# Designing a minibinder for a DUF402 domain-containing protein

The target is a DUF402 domain-containing protein from Chloroflexota.

Target sequence: MITVVKQNPLGEAKVQYQGEIVERTSHKVIIQAYWSRTTKNLGYTSFEPGDRFIEYYYSNRWFNIFDIASTDGERKGWYCNIAEPAVIFDNRIEQVDLLLDVWVTPKGETLILDEDE

Starting binder sequence: MSELKKYLEKALEFFKKYLGEDSKPAKALERAIKNSSDTPKELRIFIAYLATLAIIAERKNSKEIDDFIDEANEFIEKLMQ

A model of the two together, with the target as the first chain:
């Protein structure tokens, strides 16, 4: 198990959760987590309880990637945070969110989600 | 042509190669490159489309895209310093 700490640009921890490590290499950690909150309807998709999140964190890239599938295995798409490169410890991932998000559809379409900047 | 715009054009080449020259994602990126005129907006567009390329690289197991993404992120690191 590894703890993910998402921080705002001021360095304040805003979201914290745990996931299971699937793979670890020198600059990448892949974890598995599940949506445990109530349904979040985003319009272009929804996050439902039990949805599987395969999350890619990079210590050398300015984004992360969440590969999201329903409980029956159907892929919903990819949710990406534009963020500073992750700081990866043995049991902890810290990452500063830069307040821009991207949705990528199963067909490869890129939707830039944060237009209030 | 700015150095950022050169990276954007290279990203477009990968979109065309892996998704199709006339694909909706390639056309959308081409339009975004042509319509963007300021560097902060271009950088955000660039990083967003790099994330999409990283998804393609993971699904296709593409070393050439992974190498480009790592090079591009080194460039971004320099800009952010």
């Amino acid at each position: 198990m590894i703890t993910v700490v998402k921080q705002n640009p001021l360095g304040e921890a805003k979201v914290q959760y745990q996931g299971e490590i699937v793979e670890r290499t020198s600059h990448k950690v892949i974890i598995q987590a599940y949506w445990s909150r109530t349904t979040k309807n985003l319009g272009y998709t929804s996050f439902e309880p039990g949805d599987r999140f395969i999350e890619y964190y990079y210590s050398n890239r300015w984004f992360n990637i969440f590969d999201i599938a329903s409980t029956d295995g159907e892929r919903k798409g990819w949710y990406c945070n534009i963020a500073e490169p992750a700081v990866i410890f043995d049991n902890r991932i810290e990452q500063v969110d830069l307040l821009l998000d991207v949705w990528v559809t199963p067909k490869g379409e890129t939707l830039i989600l944060d237009e209030d900047e | 042509m700015s150095e950022l715009k050169k990276y954007l054009e290279k990203a477009l080449e990968f979109f065309k190669k892996y998704l199709g020259e006339d694909s909706k994602p390639a056309k959308a990126l081409e339009r975004a490159i042509k319509n963007s005129s300021d560097t902060p907006k271009e950088l955000r567009i660039f990083i967003a489309y790099l994330a999409t390329l990283a998804i393609i690289a993971e699904r296709k197991n593409s070393k050439e895209i992974d190498d480009f993404i790592d090079e591009a992120n080194e460039f971004i690191e320099k800009l952010m310093q």

All structures and binding outcomes here are computed predictions, not lab measurements.

## Round 1: D70E, N73G and M80F

In the starting binder, our first parent sequence, D70 hydrogen-bonds to target N60 and forms a salt bridge with R61. Binder N73 touches target R61 and W62, and M80 rests against W62. Do these changes tighten or loosen predicted binding?

Seemingly neither, so the parent stays. E70 has no stable partner and G73 only grazes target W62, while F80 keeps that contact. The lost polar interactions appear dispensable here.

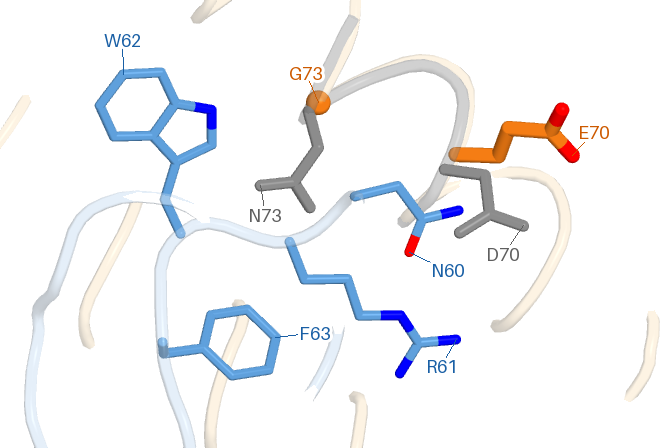
N73G and D70E near target N60, R61, W62 and F63, with old side chains in gray, new ones in orange and target residues in blue. Only one of the repeated predictions is pictured each time, with dashes for its possible hydrogen bonds; the description keeps to bonds found in a majority of the models.

## Round 2: I55N and I69A

Binder I55 nestles among target I65, W78 and V104, while binder I69 lies against target R61 and F63. Does this pair of changes disrupt association?

Yes, severely, in the prediction, and both are dropped. N55 hydrogen-bonds to target W78 but leaves V104, and A69 hardly reaches R61. A hydrogen bond is probably poor compensation for stripping out so much hydrophobic surface.

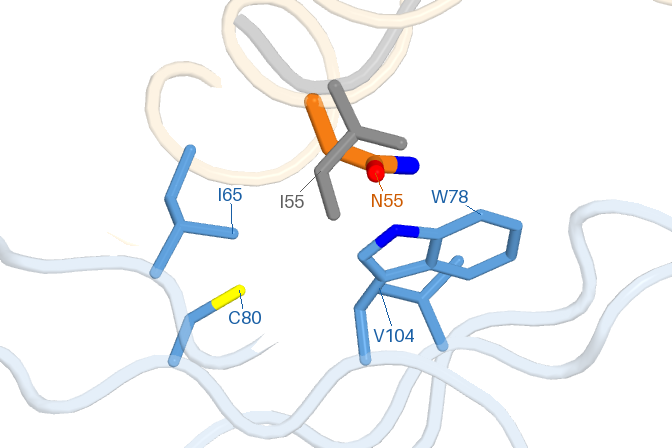
I55N beside target I65, W78, C80 and V104.

## Round 3: A54Y, E58L and R59Q

Binder A54 touches target F63. Binder E58 pairs with target K28, leans on Y56 and hydrogen-bonds to Y58, while binder R59 lies against target W78, near the like-charged R75. What is the verdict on these changes?

Strongly detrimental to predicted binding, so the parent stands. Y54 hydrogen-bonds to target Y58 and R61 and touches F63 and I65, and Q59 stays on W78. L58, however, gives up the polar contacts and scarcely meets target Y56. The tyrosine may be too bulky, or the leucine a poor fit.

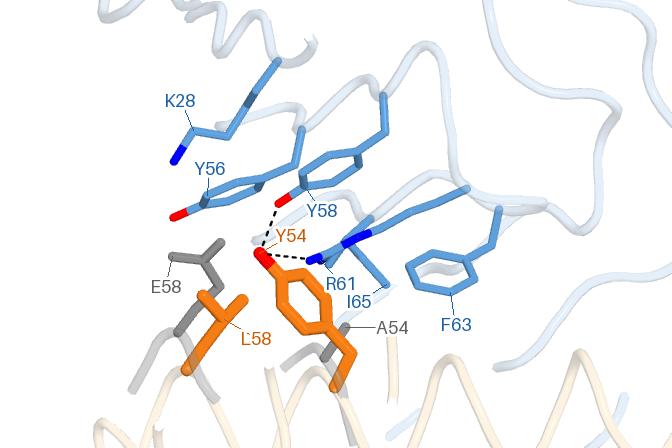
A54Y and E58L among target K28, Y56, Y58, R61, F63 and I65.

## Round 4: I47K, R59E and N73Y

Binder I47 sits against target W62 and I82, R59 neighbours target R75, and N73 hydrogen-bonds to the backbone of target W62. Could you say whether this set is favourable?

No, it is predicted to be unfavourable and is set aside. E59 gains a salt bridge with target R75 but approaches the negative D67. Y73 touches target R61, W62 and F63 without the backbone bond, and K47 keeps only a faint contact with I82. Putting a charge on that hydrophobic patch is a plausible cost.

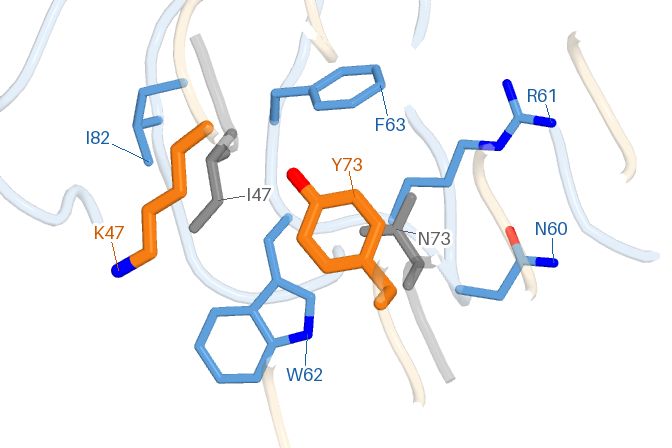
N73Y and I47K with target N60, R61, W62, F63 and I82.

## Round 5: R44H, D66Q and D70N

Binder R44 contacts target L100 and E117, and binder D66 and D70 both form salt bridges with target R61. Is binding tightened or loosened?

Neither, by the look of the model, and the parent is kept. H44 still touches target L100, Q66 hydrogen-bonds to R61, and N70 just brushes N60 and R61. These salt bridges seem to add little to this parent, perhaps because a neutral hydrogen bond can stand in.

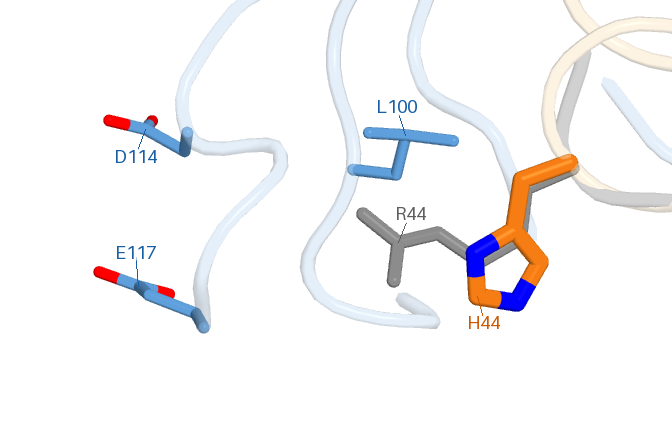
R44H near target L100, D114 and E117.

## Round 6: A51V, R59E and I76V

Binder A51 faces target F63 and C80, R59 lies on target W78 near R75, and I76 touches target W62. Do these changes disrupt association?

No, predicted association is essentially unaffected, and the parent remains. V51 adds target I65, V76 holds on to W62, and E59 again trades repulsion from R75 for repulsion from D67. R59E is tolerated in this company, which hints that round 4's trouble lay with I47K or N73Y.

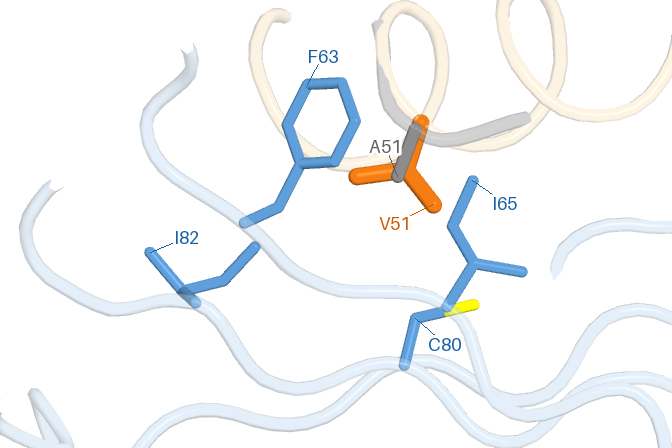
A51V against target F63, I65, C80 and I82.

## Round 7: L50Q, D70T and E77I

Binder L50 skims target F63, D70 bonds with target N60 and R61, and E77 hydrogen-bonds to target W62. How should we judge this trio?

As very detrimental, in the model, so it is discarded. Q50 meets target F63, but T70 and I77 only graze R61 and W62. Those polar bonds also vanished in round 1 without harm, so they explain little. Replacing the leucine, or adding β-branched residues that helices tend to dislike, may unsettle the binder itself.

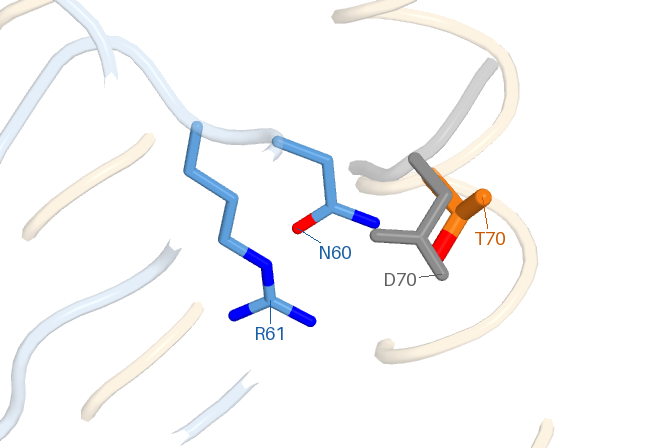
D70T beside target N60 and R61.

## Round 8: A54E and E58M

Binder A54 touches only target F63, while binder E58 engages target K28, Y56 and Y58. Would you call these changes favourable?

Yes, they are predicted to be favourable, and this becomes the parent sequence. E54 lays its side chain along target Y58, F63 and I65 and forms a salt bridge with R61, as binder D66 loses its own. M58 contacts target Y56 and I65.

Glutamate plausibly suits a spot where a hydrophobic surface borders a positive charge, and flexible methionine reaches a patch that leucine missed in round 3. The two share the credit.

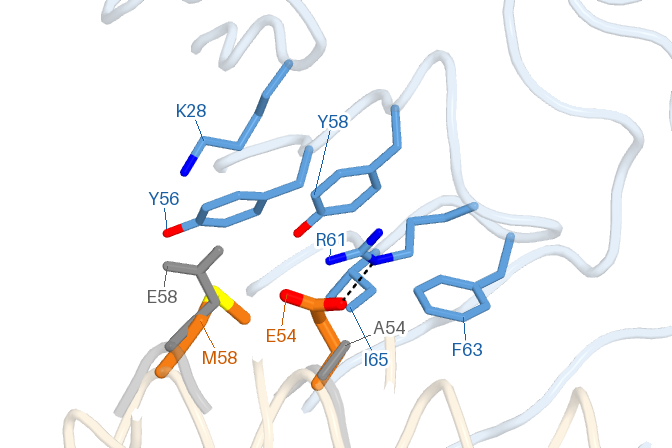
A54E and E58M among target K28, Y56, Y58, R61, F63 and I65.

## Round 9: P40Y, T52I and D66E

Binder P40 has no lasting target contact. T52 touches target V104 and hydrogen-bonds to T110, and D66 now barely reaches target R61. Do these changes tighten or loosen binding?

They tighten it, by the look of the prediction, and all three join the parent sequence. Y40 hydrogen-bonds to target D116, I52 settles against V102 and T110, and the longer E66 restores a salt bridge with R61.

Binder R44 also gains a salt bridge with target D114 and hydrogen bonds to the backbone of L98 and L99. Better hydrophobic fit and these polar links could each contribute.

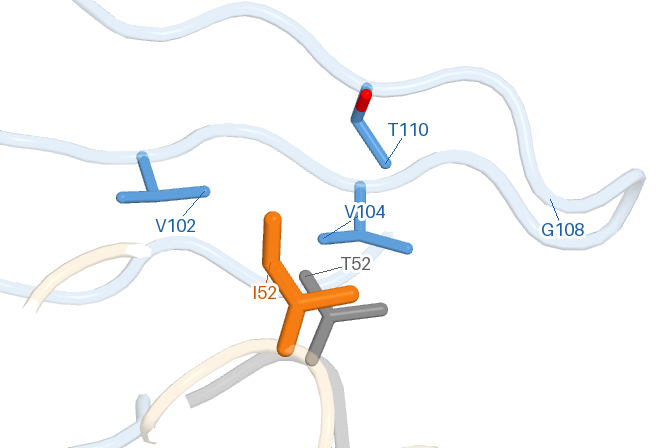
T52I next to target V102, V104, G108 and T110.

## Round 10: R44K and E54D

Binder R44 now links target L98, L99, L100 and D114, and E54 spans target Y58, R61, F63 and I65. Does shortening both, with charges preserved, disrupt association?

Yes, the model has association weakening, so the parent is unchanged. D54 keeps the salt bridge to target R61 and hydrogen-bonds to Y58, but K44 retains only L100. Lysine probably cannot reproduce the spread of bonds made by arginine's broad tip.

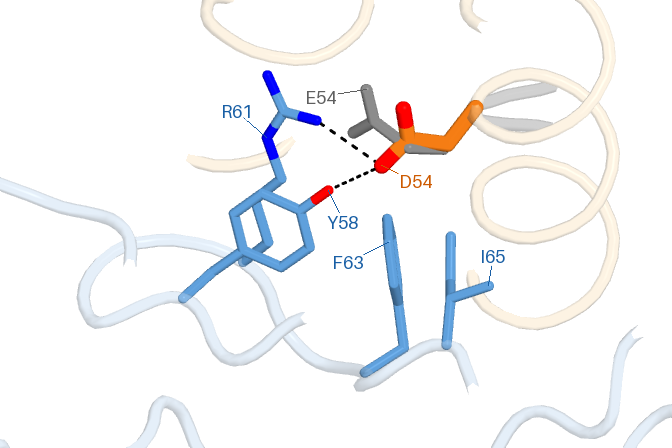
E54D with target Y58, R61, F63 and I65.

## Round 11: P25A and I69L

Binder P25 lightly touches target G108 and T110, and I69 rests on target R61. What is the verdict here?

Detrimental, as computed, and neither change is kept. A25 loses touch with the target and L69 only skims R61. The lost contacts are modest, so isoleucine's shape or proline's rigidity may matter to the binder's own structure.

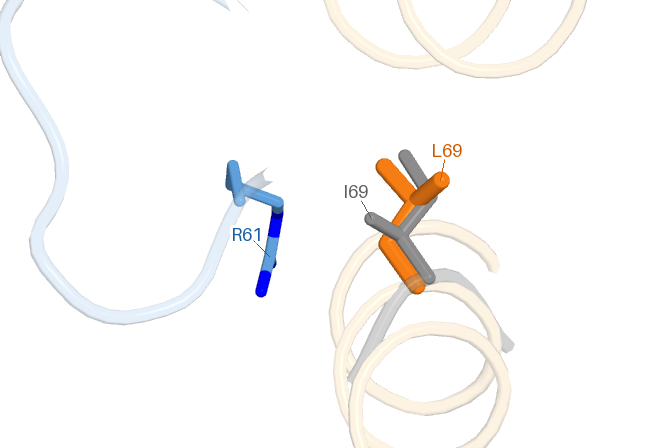
I69L beside target R61.

## Round 12: R44K, A51V and I76V

Binder R44 bonds with target L98, L99 and D114, A51 faces target F63 and C80, and I76 touches target W62. Is this combination favourable?

No, the prediction is unfavourable, and the parent holds. K44 bonds to target L98 and D116 but leaves L99, L100 and D114. V51 adds target I65 and V102, and V76 stays on W62. Both valines were tolerated in round 6, so R44K is the likelier culprit, though the parent has since changed.

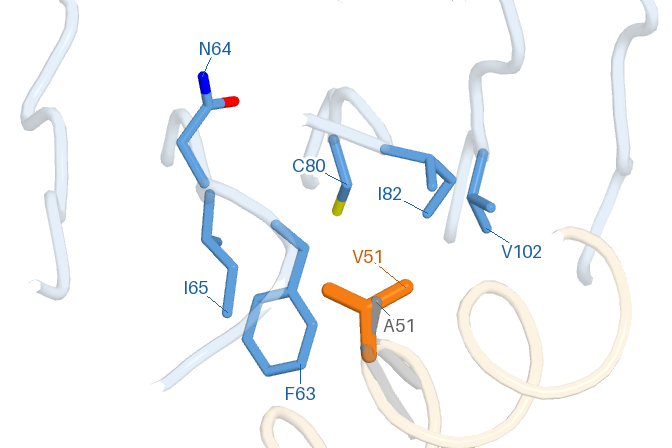
A51V among target F63, N64, I65, C80, I82 and V102.

## Round 13: K41R, A51V and I55V

Binder K41 has no regular partner on the target. A51 meets target F63 and C80, and I55 meets target I65, W78 and V104. Is binding tightened or loosened?

Loosened, going by the model, so we keep the parent. R41 finds no partner either, and V51 again adds target I65 and V102. V55 falls short of target V104, suggesting an underfilled site that the larger residue at binder position 51 cannot make up for.

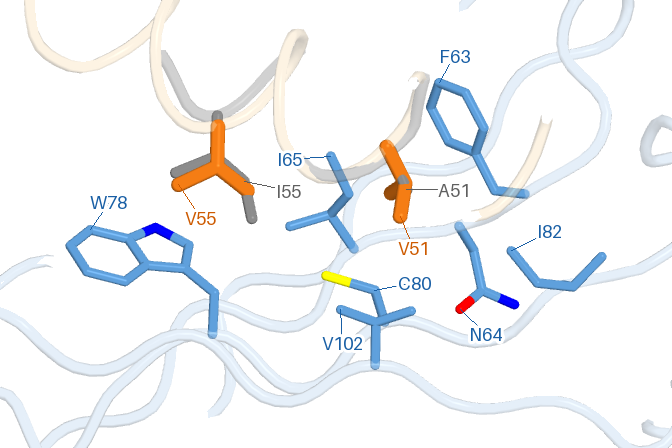
A51V and I55V with target F63, I65, W78, C80, I82 and V102.

## Round 14: E77K and M80I

Binder E77 hydrogen-bonds to target W62, and M80 leans on the same residue. Do these changes disrupt association?

No, modelled association is about the same, and the parent carries on. K77 has no settled contact, while I80 still touches target W62. This end of the helix seems permissive. The bond from binder Y40 to target D116 also disappears, so it is probably not essential.

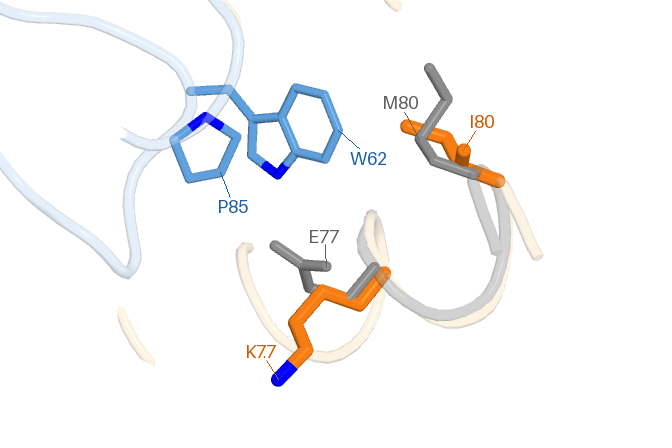
E77K and M80I near target W62 and P85.

## Round 15: R44H, I55Y and I76Y

Binder R44 bonds with target L98, L99 and D114, I55 sits among target I65, W78 and V104, and I76 touches target W62. What should we make of these replacements?

They are predicted to be highly detrimental and are dropped. H44 keeps only target L100, and Y76 stays on W62. Y55 loses target I65, as does binder M58, suggesting that the ring displaces its neighbours. R44H may also cost more than in round 5, when the arginine had no such bonds to lose.

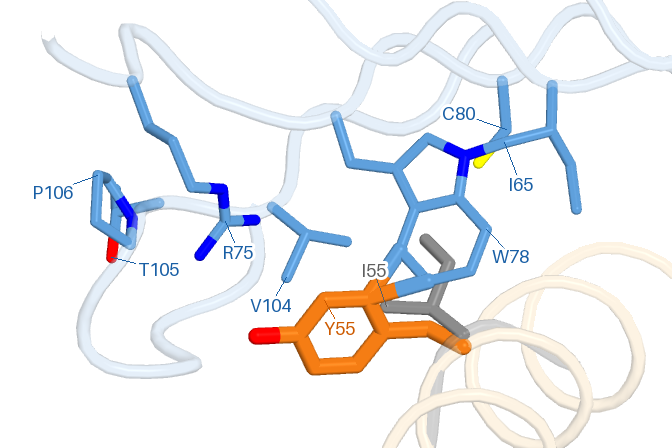
I55Y with target I65, R75, W78, C80, V104 and P106.

## Round 16: Y49P, I52V and I55K

Binder Y49 contacts target I112, I52 contacts target V102 and T110, and I55 contacts target I65, W78 and V104. Could these changes be favourable?

No, they are strongly unfavourable in the prediction, and the parent stays. P49 loses its contact, V52 hardly reaches its partners, and K55 leaves target I65. A helix-breaking proline, a smaller hydrophobic residue and a charge on a greasy surface could each do damage.

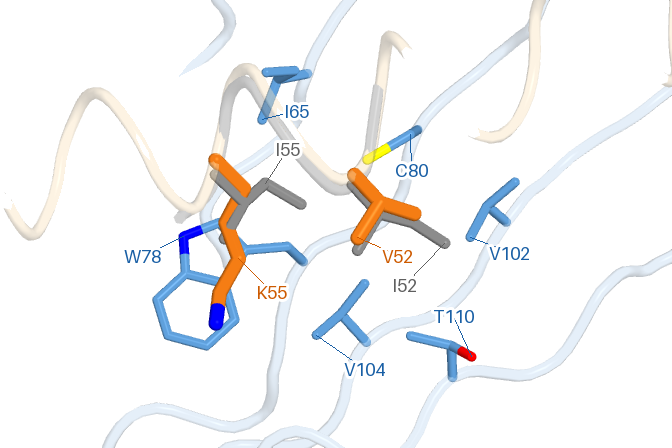
I55K and I52V against target I65, W78, C80, V102, V104 and T110.

## Round 17: I69V and I76V

Binder I69 rests on target R61, and I76 on target W62. Does trimming each to valine tighten or loosen binding?

It loosens predicted binding sharply, so neither is kept. V69 only brushes target R61 and F63, V76 keeps W62, and binder N73 loses its hold on target N60. These shifts hardly explain so large a drop. Since I76V was tolerated in round 6, suspicion falls on I69V, which may disturb how the binder's helices fit together.

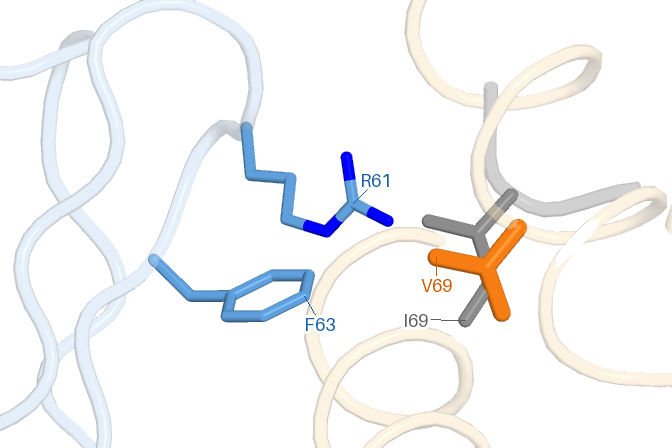
I69V near target R61 and F63.

## Round 18: I47W, R59W and I76W

Binder I47 touches target W62 and I82, R59 lies on target W78 and hydrogen-bonds to the backbone of P106, and I76 meets target W62. Does placing tryptophan at all three disrupt association?

Yes, computed association weakens, and the parent is retained. W47 touches target R61, W62 and F63 but leaves I82. W59 covers target W78, V104 and G108 without the backbone bond, and W76 stays on W62. The rings may crowd this tryptophan, which binder E77 no longer contacts.

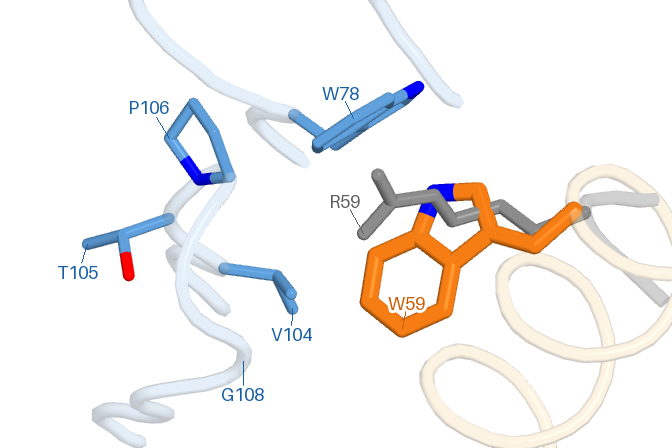
R59W with target W78, V104, T105, P106 and G108.

## What this target wants from a binder

The best design is the parent from round 9, carrying P40Y, T52I, A54E, E58M and D66E. It is predicted to bind far better than the starting design, with a confidently modelled interface.

Final binder sequence: MSELKKYLEKALEFFKKYLGEDSKPAKALERAIKNSSDTYKELRIFIAYLAILEIIAMRKNSKEIEDFIDEANEFIEKLMQ

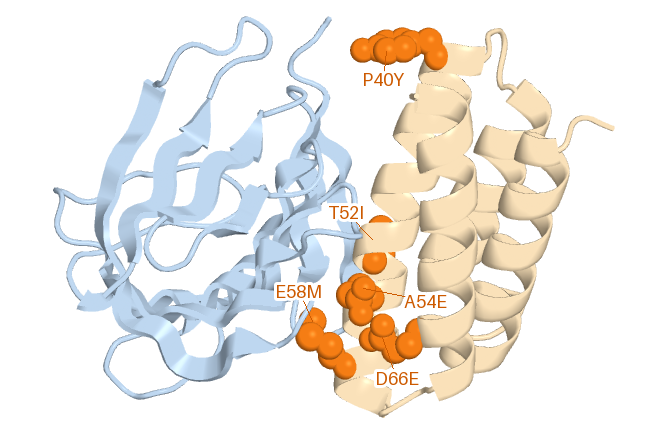
The whole final complex, with the target in pale blue, the binder in pale orange and side chains that differ from the start as orange spheres.

The predictions favour a binder whose third helix lays medium-sized hydrophobic side chains across the target's strands: I47 against target W62 and I82, I52 against V102 and T110, I55 among I65, W78 and V104, and M58 against Y56 and I65. Binder position 51 needs no more than alanine.

Around that core, they favour long charged side chains, with binder R44 reaching target D114 and the L98–L99 backbone, and E54 reaching target R61. On the fourth helix, isoleucine is preferred at binder position 69, while positions 66, 70, 73, 77 and 80 each tolerate some variation.

Most changes came in groups, so individual blame is uncertain. Still, every design replacing binder I47, I55 or I69 is predicted to bind worse, as is every replacement of R44 once its bonds have formed. The predictions also argue against proline within the contact helix, charges on the hydrophobic patch and bulky aromatics that add contacts at the expense of fit.